Researcher: The target is Replication factor A protein 3 from Microbotryomycetes: MERPTPRVNSVGLSQMGAGKVVRVVGKVISLDGDYAVLELSDGGQVRVKLSRSANLADTYVEVIGKIDGEGSMSELSSCNMGASIDMPLLEKVTELWAQYPNIFPSENE

The starting nanobody, numbered sequentially, is: QVQLVESGGGLVQPGRSLRLSCAASGYNISFLNMAWYRQAPGKQRELVASITSSGSTDYADSVKGRFTISRDNGKNTVYLQMNSLKPEDTAVYYCNVNKSSYWGQGTQVTVSS

Predicted complex (target, then binder):
Amino acid sequence: MERPTPRVNSVGLSQMGAGKVVRVVGKVISLDGDYAVLELSDGGQVRVKLSRSANLADTYVEVIGKIDGEGSMSELSSCNMGASIDMPLLEKVTELWAQYPNIFPSENE
Amino acid sequence: QVQLVESGGGLVQPGRSLRLSCAASGYNISFLNMAWYRQAPGKQRELVASITSSGSTDYADSVKGRFTISRDNGKNTVYLQMNSLKPEDTAVYYCNVNKSSYWGQGTQVTVSS
């Protein structure tokens, strides 16, 4: 059975190796053509190299991408998540995902 | 096993300097916000300095201009350079990740003549 893409916070990113594919939700704190910096639910930040097809426009976004190391990941896909997200609730879901990855489906938050 | 190990503390005279180190294992600190806190006997733990994963720094007013936080992601280590030490800087110093509830043993700094 193929496991869903894990949803992680910055601690999760820090403990995974380069090359792993992960899902993050964060607040866009800077956006510069090729790169975005996202603040994740635990307060840490990740620099995301955007693909040409990325169209980040909202305050909150979801990114599925590959960990590059050195504080960065490369975007494989992304979607806009609107102007507000309950980040404390998202942090709790992220913690549960890390404990119970085989229960949470890949399509939800 | 995620571990933060503080070192570099000691007994020094007022006006002298110390450099603290925080070595991380089990984390890649390039993704993390890091901070130094201190706790004097009978007092609450207080933030001393912080550095984001992107390199932005912030300092408590009591240490601004005297202390410098820095990071070396290649060595997976965070530093606190403490200059012009004063007796009120006496405390156990701890490093911390993302303002979490996880704390190591810390390193004692004692400033006394």

Modeller: All structures and changes in binding here are computed predictions, unconfirmed by measurement.

Researcher: The first round makes F31W and S53T in the nanobody. F31, in CDR1, nestles among target L13, S14, V46, I67, G69, G71 and S72. S53, in CDR2, hydrogen-bonds to the target's Q45 backbone.

Modeller: The variant ranks far lower, with no reliable pose, so the starting design remains the template. Either larger side chain may crowd its site.

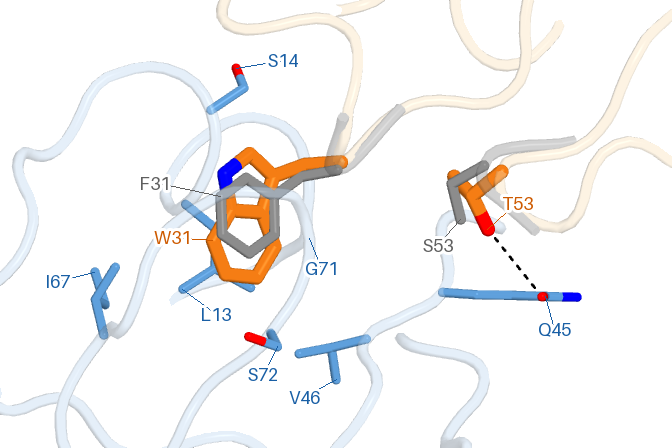
F31W and S53T near target L13, Q45 and I67, with old side chains gray, new ones orange and target residues blue. Dashes in these pictures mark polar contacts in a single prediction; some don't hold up in repeat predictions, and the text doesn't count them.

Researcher: What about Y27I, L32Y and N98D? Y27 grazes target V11, S14 and Q15, L32 rests against target S10, V11 and S14, and N98, in CDR3, hydrogen-bonds to target S10 and D42.

Modeller: Together they are predicted to be strongly deleterious. No convincing complex emerges. Tyrosine may be too bulky at 32, and aspartate could repel target D42.

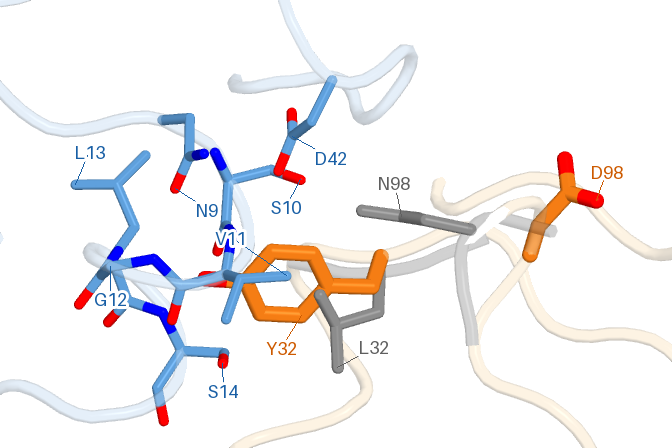
L32Y and N98D overlaid on the earlier pose, near target S10, V11 and D42.

Researcher: And N33G with S53K? N33 and S53 hydrogen-bond to the target backbone at G43 and Q45, respectively.

Modeller: This design is much less likely to bind, by the model, and its placement is uncertain. Glycine cannot make asparagine's side-chain bond, and lysine is probably too long to replace serine's.

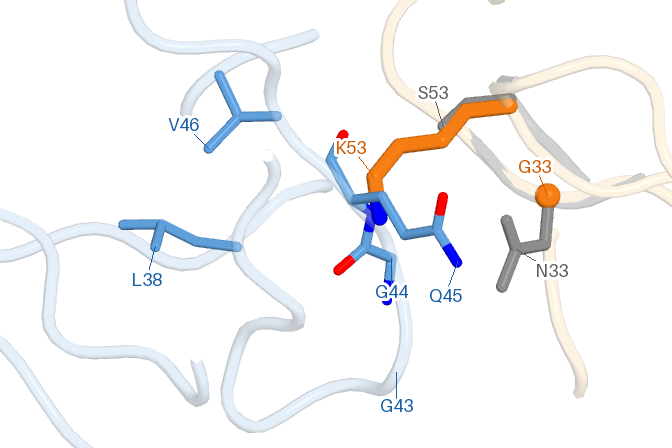
N33G and S53K overlaid on the earlier pose, near target G43 and Q45.

Researcher: Y27L and S53G replace the tyrosine grazing target V11, S14 and Q15 and the serine bonded to target Q45. How do they fare?

Modeller: The pair ranks higher and becomes the template. L27 settles against target S14 and Q15. G53 only brushes target Q45, but binder F31 and S54 gain backbone hydrogen bonds with that residue. Leucine may fit the helix better, or glycine may let the loops settle.

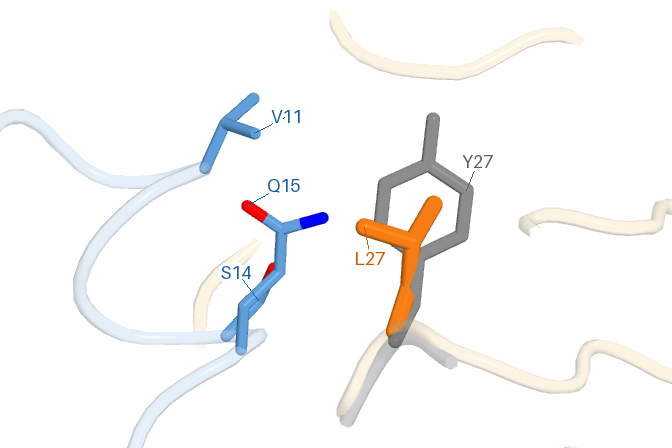
Y27L beside target V11, S14 and Q15.

Researcher: Next come L27G, G53K and S54N. L27 lies against target S14 and Q15, while G53 brushes target Q45 and S54 hydrogen-bonds to it.

Modeller: The result ranks far lower and lacks a dependable pose. Lost leucine packing or a crowded lysine could be responsible.

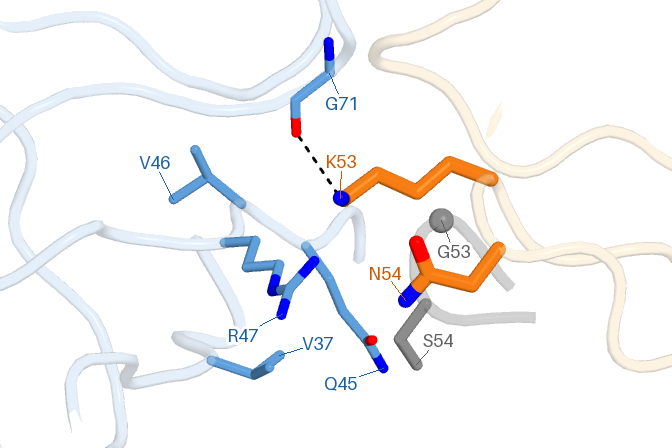
G53K and S54N near target V37, Q45 and R47.

Researcher: What of S30A, F31Y and G53S? S30 touches target E70 and bonds to the G71 backbone, F31 occupies the pocket around target L13 and I67, and G53 skims target Q45.

Modeller: They are predicted to be beneficial, and all enter the template. Y31 keeps the ring's packing and adds hydrogen bonds to target D68 and the backbone of G69, E70, G71 and S72. A30 retains only the E70 contact. S53 regains its bond to target Q45, while S54 loses its backbone bond there. Tyrosine's hydroxyl plausibly helps by satisfying the pocket's polar loop, though it is not tested alone.

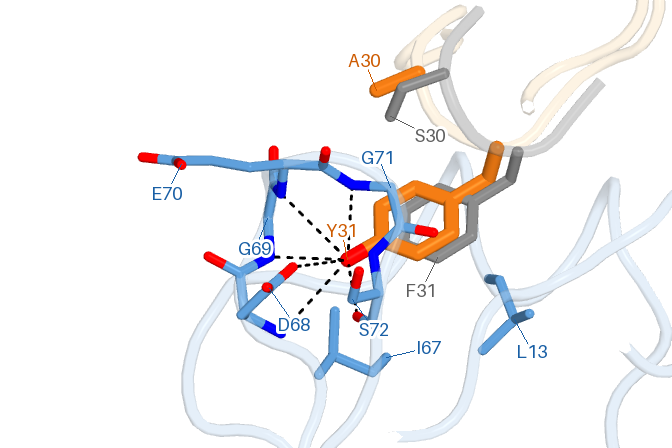
F31Y and S30A beside the target loop from D68 to G71.

Researcher: How about L32Y and T52A? L32 sits against target S10, V11 and S14, and T52 against target Q45.

Modeller: By the model, binding is far less likely, with no trustworthy pose. Tyrosine again may overfill the space by the helix, although losing threonine's packing could also matter.

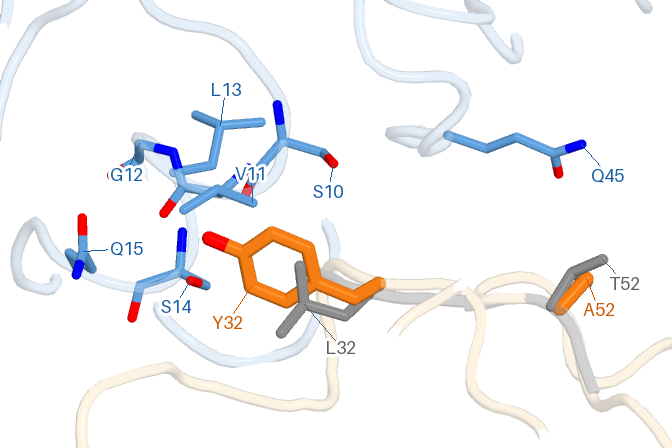
L32Y and T52A overlaid on the earlier pose, near target V11, S14 and Q45.

Researcher: Then G26I, Y31M and L32F? G26 skims target Q15, Y31 fills the pocket and bonds to its loop, and L32 meets the target helix.

Modeller: These rank far lower, leaving the complex unresolved. Methionine lacks both ring and hydroxyl, and phenylalanine may be too large at 32.

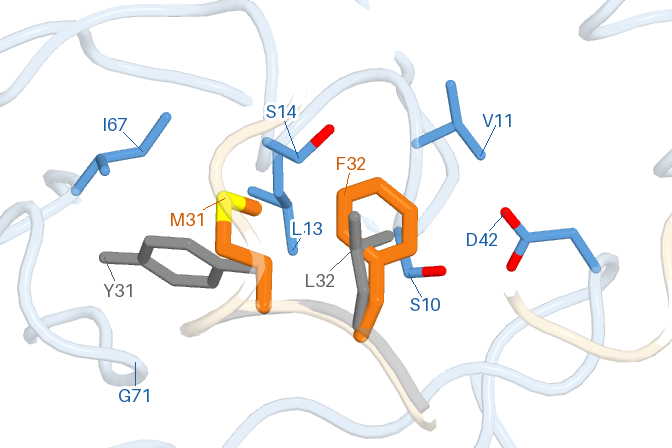
Y31M and L32F overlaid on the earlier pose, near target V11, L13 and I67.

Researcher: L27Y, A30Y and Y31S change the contacts with target S14 and Q15, target E70, and the pocket, respectively. What happens?

Modeller: The set is predicted to be strongly deleterious. No clear pose is available, but serine would probably leave the pocket largely empty.

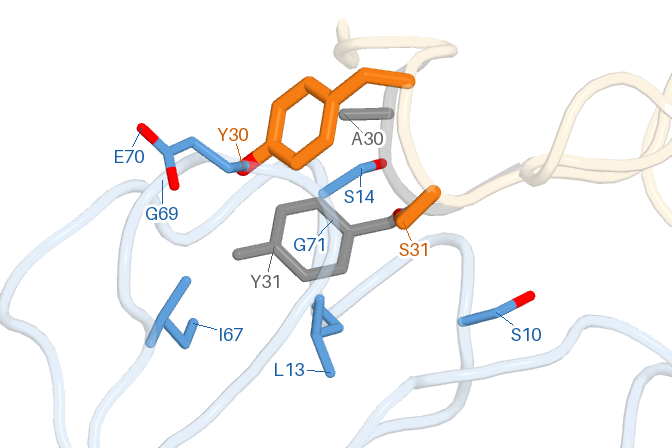
Y31S and A30Y near target L13, I67 and E70.

Researcher: And G26T, Y31E and S53T? G26 brushes target Q15, Y31 reaches through the pocket to target D68, and S53 bonds to target Q45.

Modeller: The variant ranks far below the template and cannot be placed reliably. Glutamate would likely bury a charge among hydrophobic residues, near the target's acidic D68.

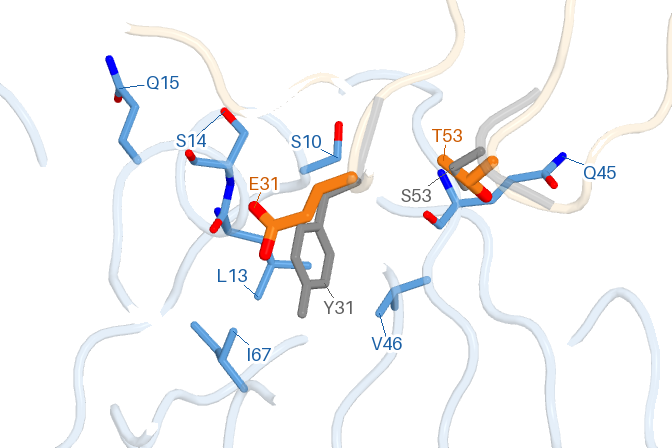
Y31E and S53T overlaid on the earlier pose, near target L13, Q45 and I67.

Researcher: Now N28S, S54R and N98L. N28 lies against target S14, pairs with its backbone and bonds to the G69 backbone. S54 grazes target Q45, and N98 bonds to target S10 and D42.

Modeller: This one is much less likely to bind, by the model. S28 keeps the S14 contacts but loses G69, R54 approaches the like-charged target R47, and L98 makes no lasting contact. Binder Y31 also loses its bonds to target D68, E70 and G71. Repulsion and lost bonds apparently outweigh new contacts from binder Y102 to target V11 and Q15.

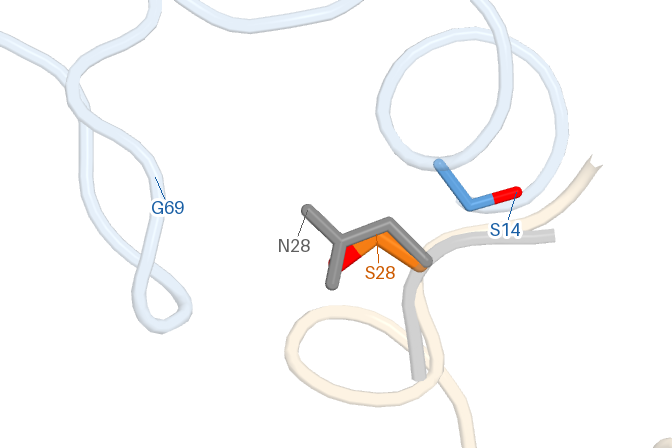
N28S beside target S14 and G69.

Researcher: What do G26N, Y31F and S54G do? G26 and S54 lightly touch target Q15 and Q45, respectively, and Y31 bonds to the pocket's loop.

Modeller: They rank lower. N26 still grazes Q15, and G54 has no stable contact. F31 preserves the pocket packing without the loop hydrogen bonds, which supports a role for the hydroxyl without isolating it.

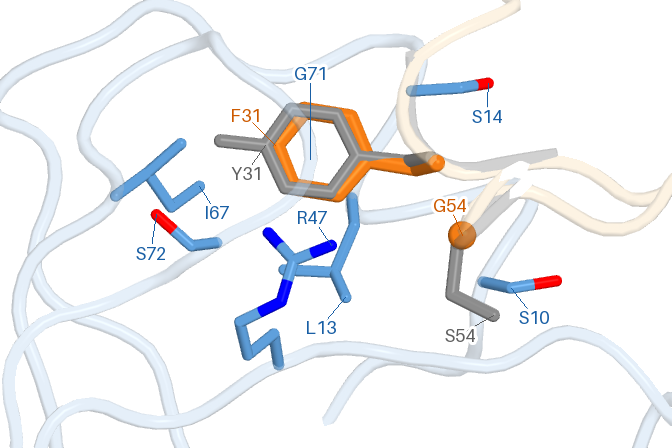
Y31F and S54G near target R47, I67 and G71.

Researcher: How about A30I and N33D? A30 touches target E70, and N33 bonds to the target's G43 backbone.

Modeller: The pair is predicted to be strongly deleterious, with no credible pose. Isoleucine may crowd the loop, and aspartate cannot donate a hydrogen bond as asparagine can.

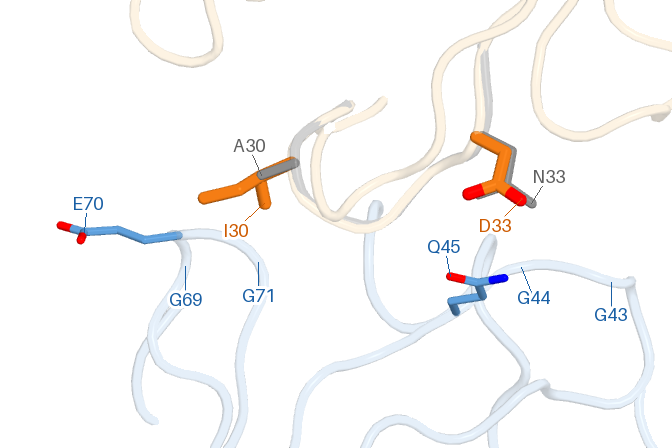
A30I and N33D overlaid on the earlier pose, near target G43 and E70.

Researcher: And N28S with S53K? N28 bonds to the target backbone at S14 and G69, and S53 at Q45.

Modeller: That ranks far lower, and its geometry is uncertain. Serine may be too short to reach G69, and lysine too large beside the strand.

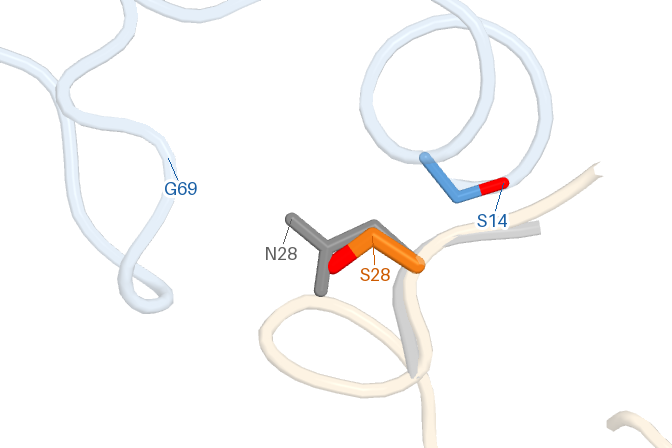
N28S overlaid on the earlier pose, beside target S14 and G69.

Researcher: Y31I and S53R replace the pocket's tyrosine and the serine bonded to target Q45. What follows?

Modeller: Binding becomes far less likely, by the model. No firm pose results. Isoleucine presumably cannot reproduce the ring's fit or loop bonds, while arginine adds bulk and charge.

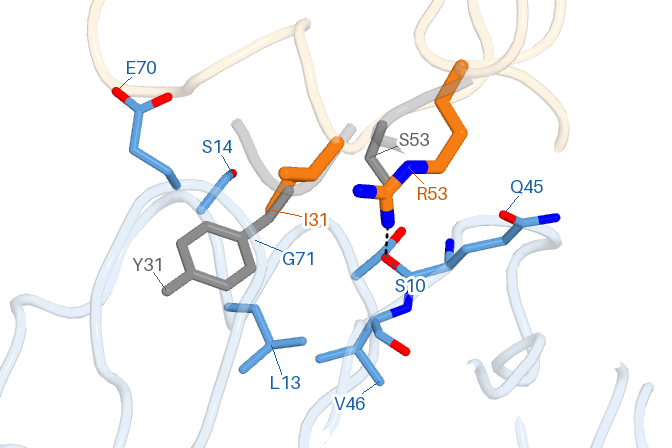
Y31I and S53R near target L13, Q45 and V46.

Researcher: Next are G26H, S54Q and S101R. G26 grazes target Q15, S54 grazes target Q45, and S101 has no persistent target contact.

Modeller: This round ranks higher and supplies the new template. Q54 lies against target V37 and Q45, H26 brushes target S14 and Q15, and R101 remains unengaged. Binder Y102 gains packing against target V11, while N98 loses its bond to target D42. Glutamine's longer, uncharged reach may help, but the substitutions cannot be separated.

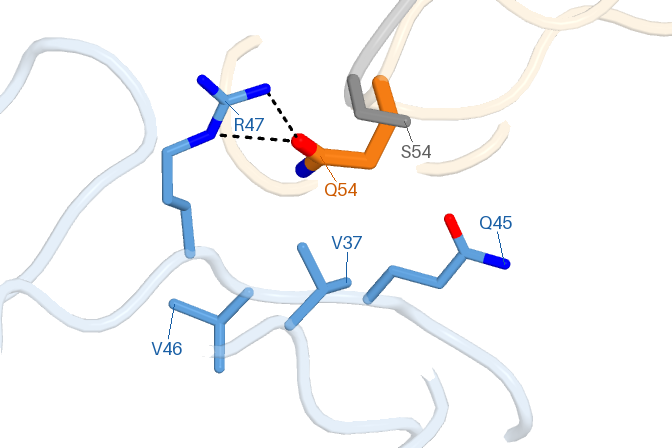
S54Q beside target V37, Q45 and R47.

Researcher: What about L27Y, N28I and A30I? On the target, L27 touches Q15, N28 bonds to S14 and G69, and A30 touches E70.

Modeller: They are predicted to be strongly deleterious, without a reliable complex. Losing asparagine's amide or enlarging its neighbours may unseat CDR1.

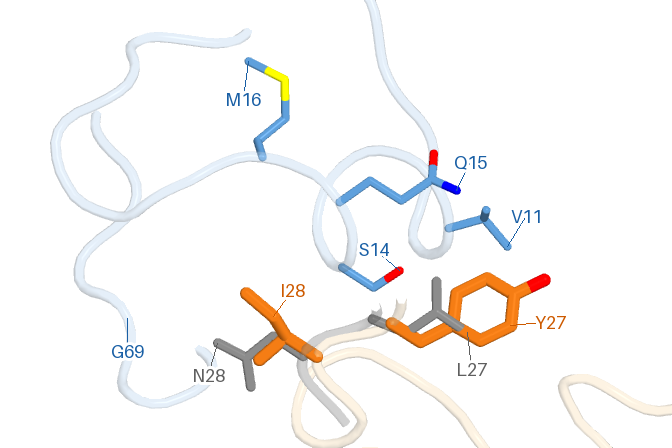
L27Y and N28I near target S14, Q15 and G69.

Researcher: And N28D, Y31W and N33R? N28 bonds to target S14 and G69, Y31 to the pocket's loop, and N33 to target G43.

Modeller: The variant ranks far lower. D28 keeps S14 but loses G69, W31 occupies the pocket without the loop bonds, and R33 merely brushes G43. Binder Y102 also leaves target V11. Tryptophan can apparently fit, so lost hydrogen bonds seem a better explanation here than size alone.

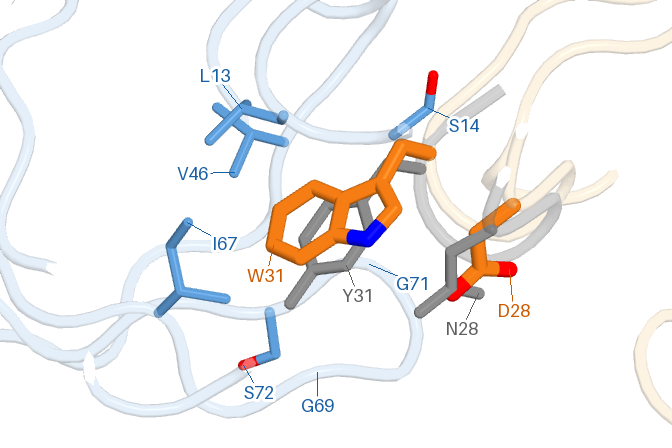
Y31W and N28D near target S14, I67 and G69.

Researcher: Which design is best overall?

Modeller: The template carrying G26H, Y27L, S30A, F31Y, S54Q and S101R, which ranks far higher than the start and has a confidently predicted interface: QVQLVESGGGLVQPGRSLRLSCAASHLNIAYLNMAWYRQAPGKQRELVASITSQGSTDYADSVKGRFTISRDNGKNTVYLQMNSLKPEDTAVYYCNVNKSRYWGQGTQVTVSS

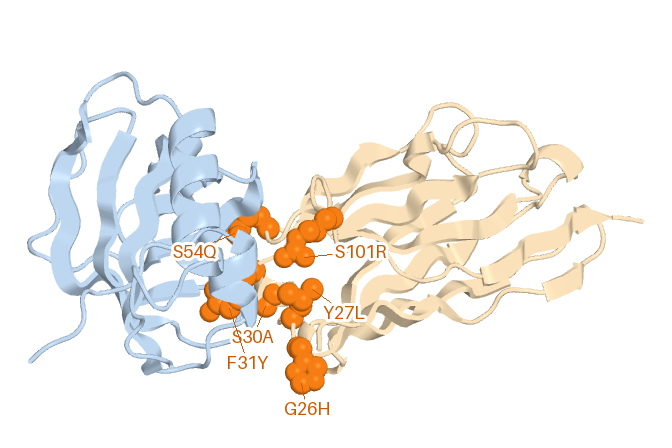
The final complex, with the target pale blue, the binder pale orange and side chains differing from the start as orange spheres.

Researcher: What does this target want from a binder?

Modeller: The predictions favor tyrosine at binder position 31, with its ring among target L13, V46 and I67 and hydrogen bonds to the adjoining loop. Around it, they favor leucines at 27 and 32 against the target helix, a small residue at 30, and asparagines at 28 and 33 bonding to target backbone. Along target Q45, they favor threonine at 52, serine or glycine at 53, and uncharged glutamine at 54. Binder Y102 adds packing against target V11.

They disfavor nonaromatic residues at 31, aromatics at 32, larger residues at 30 or 53, and arginine at 54 near target R47. Every round combines substitutions, so these individual preferences remain inferences.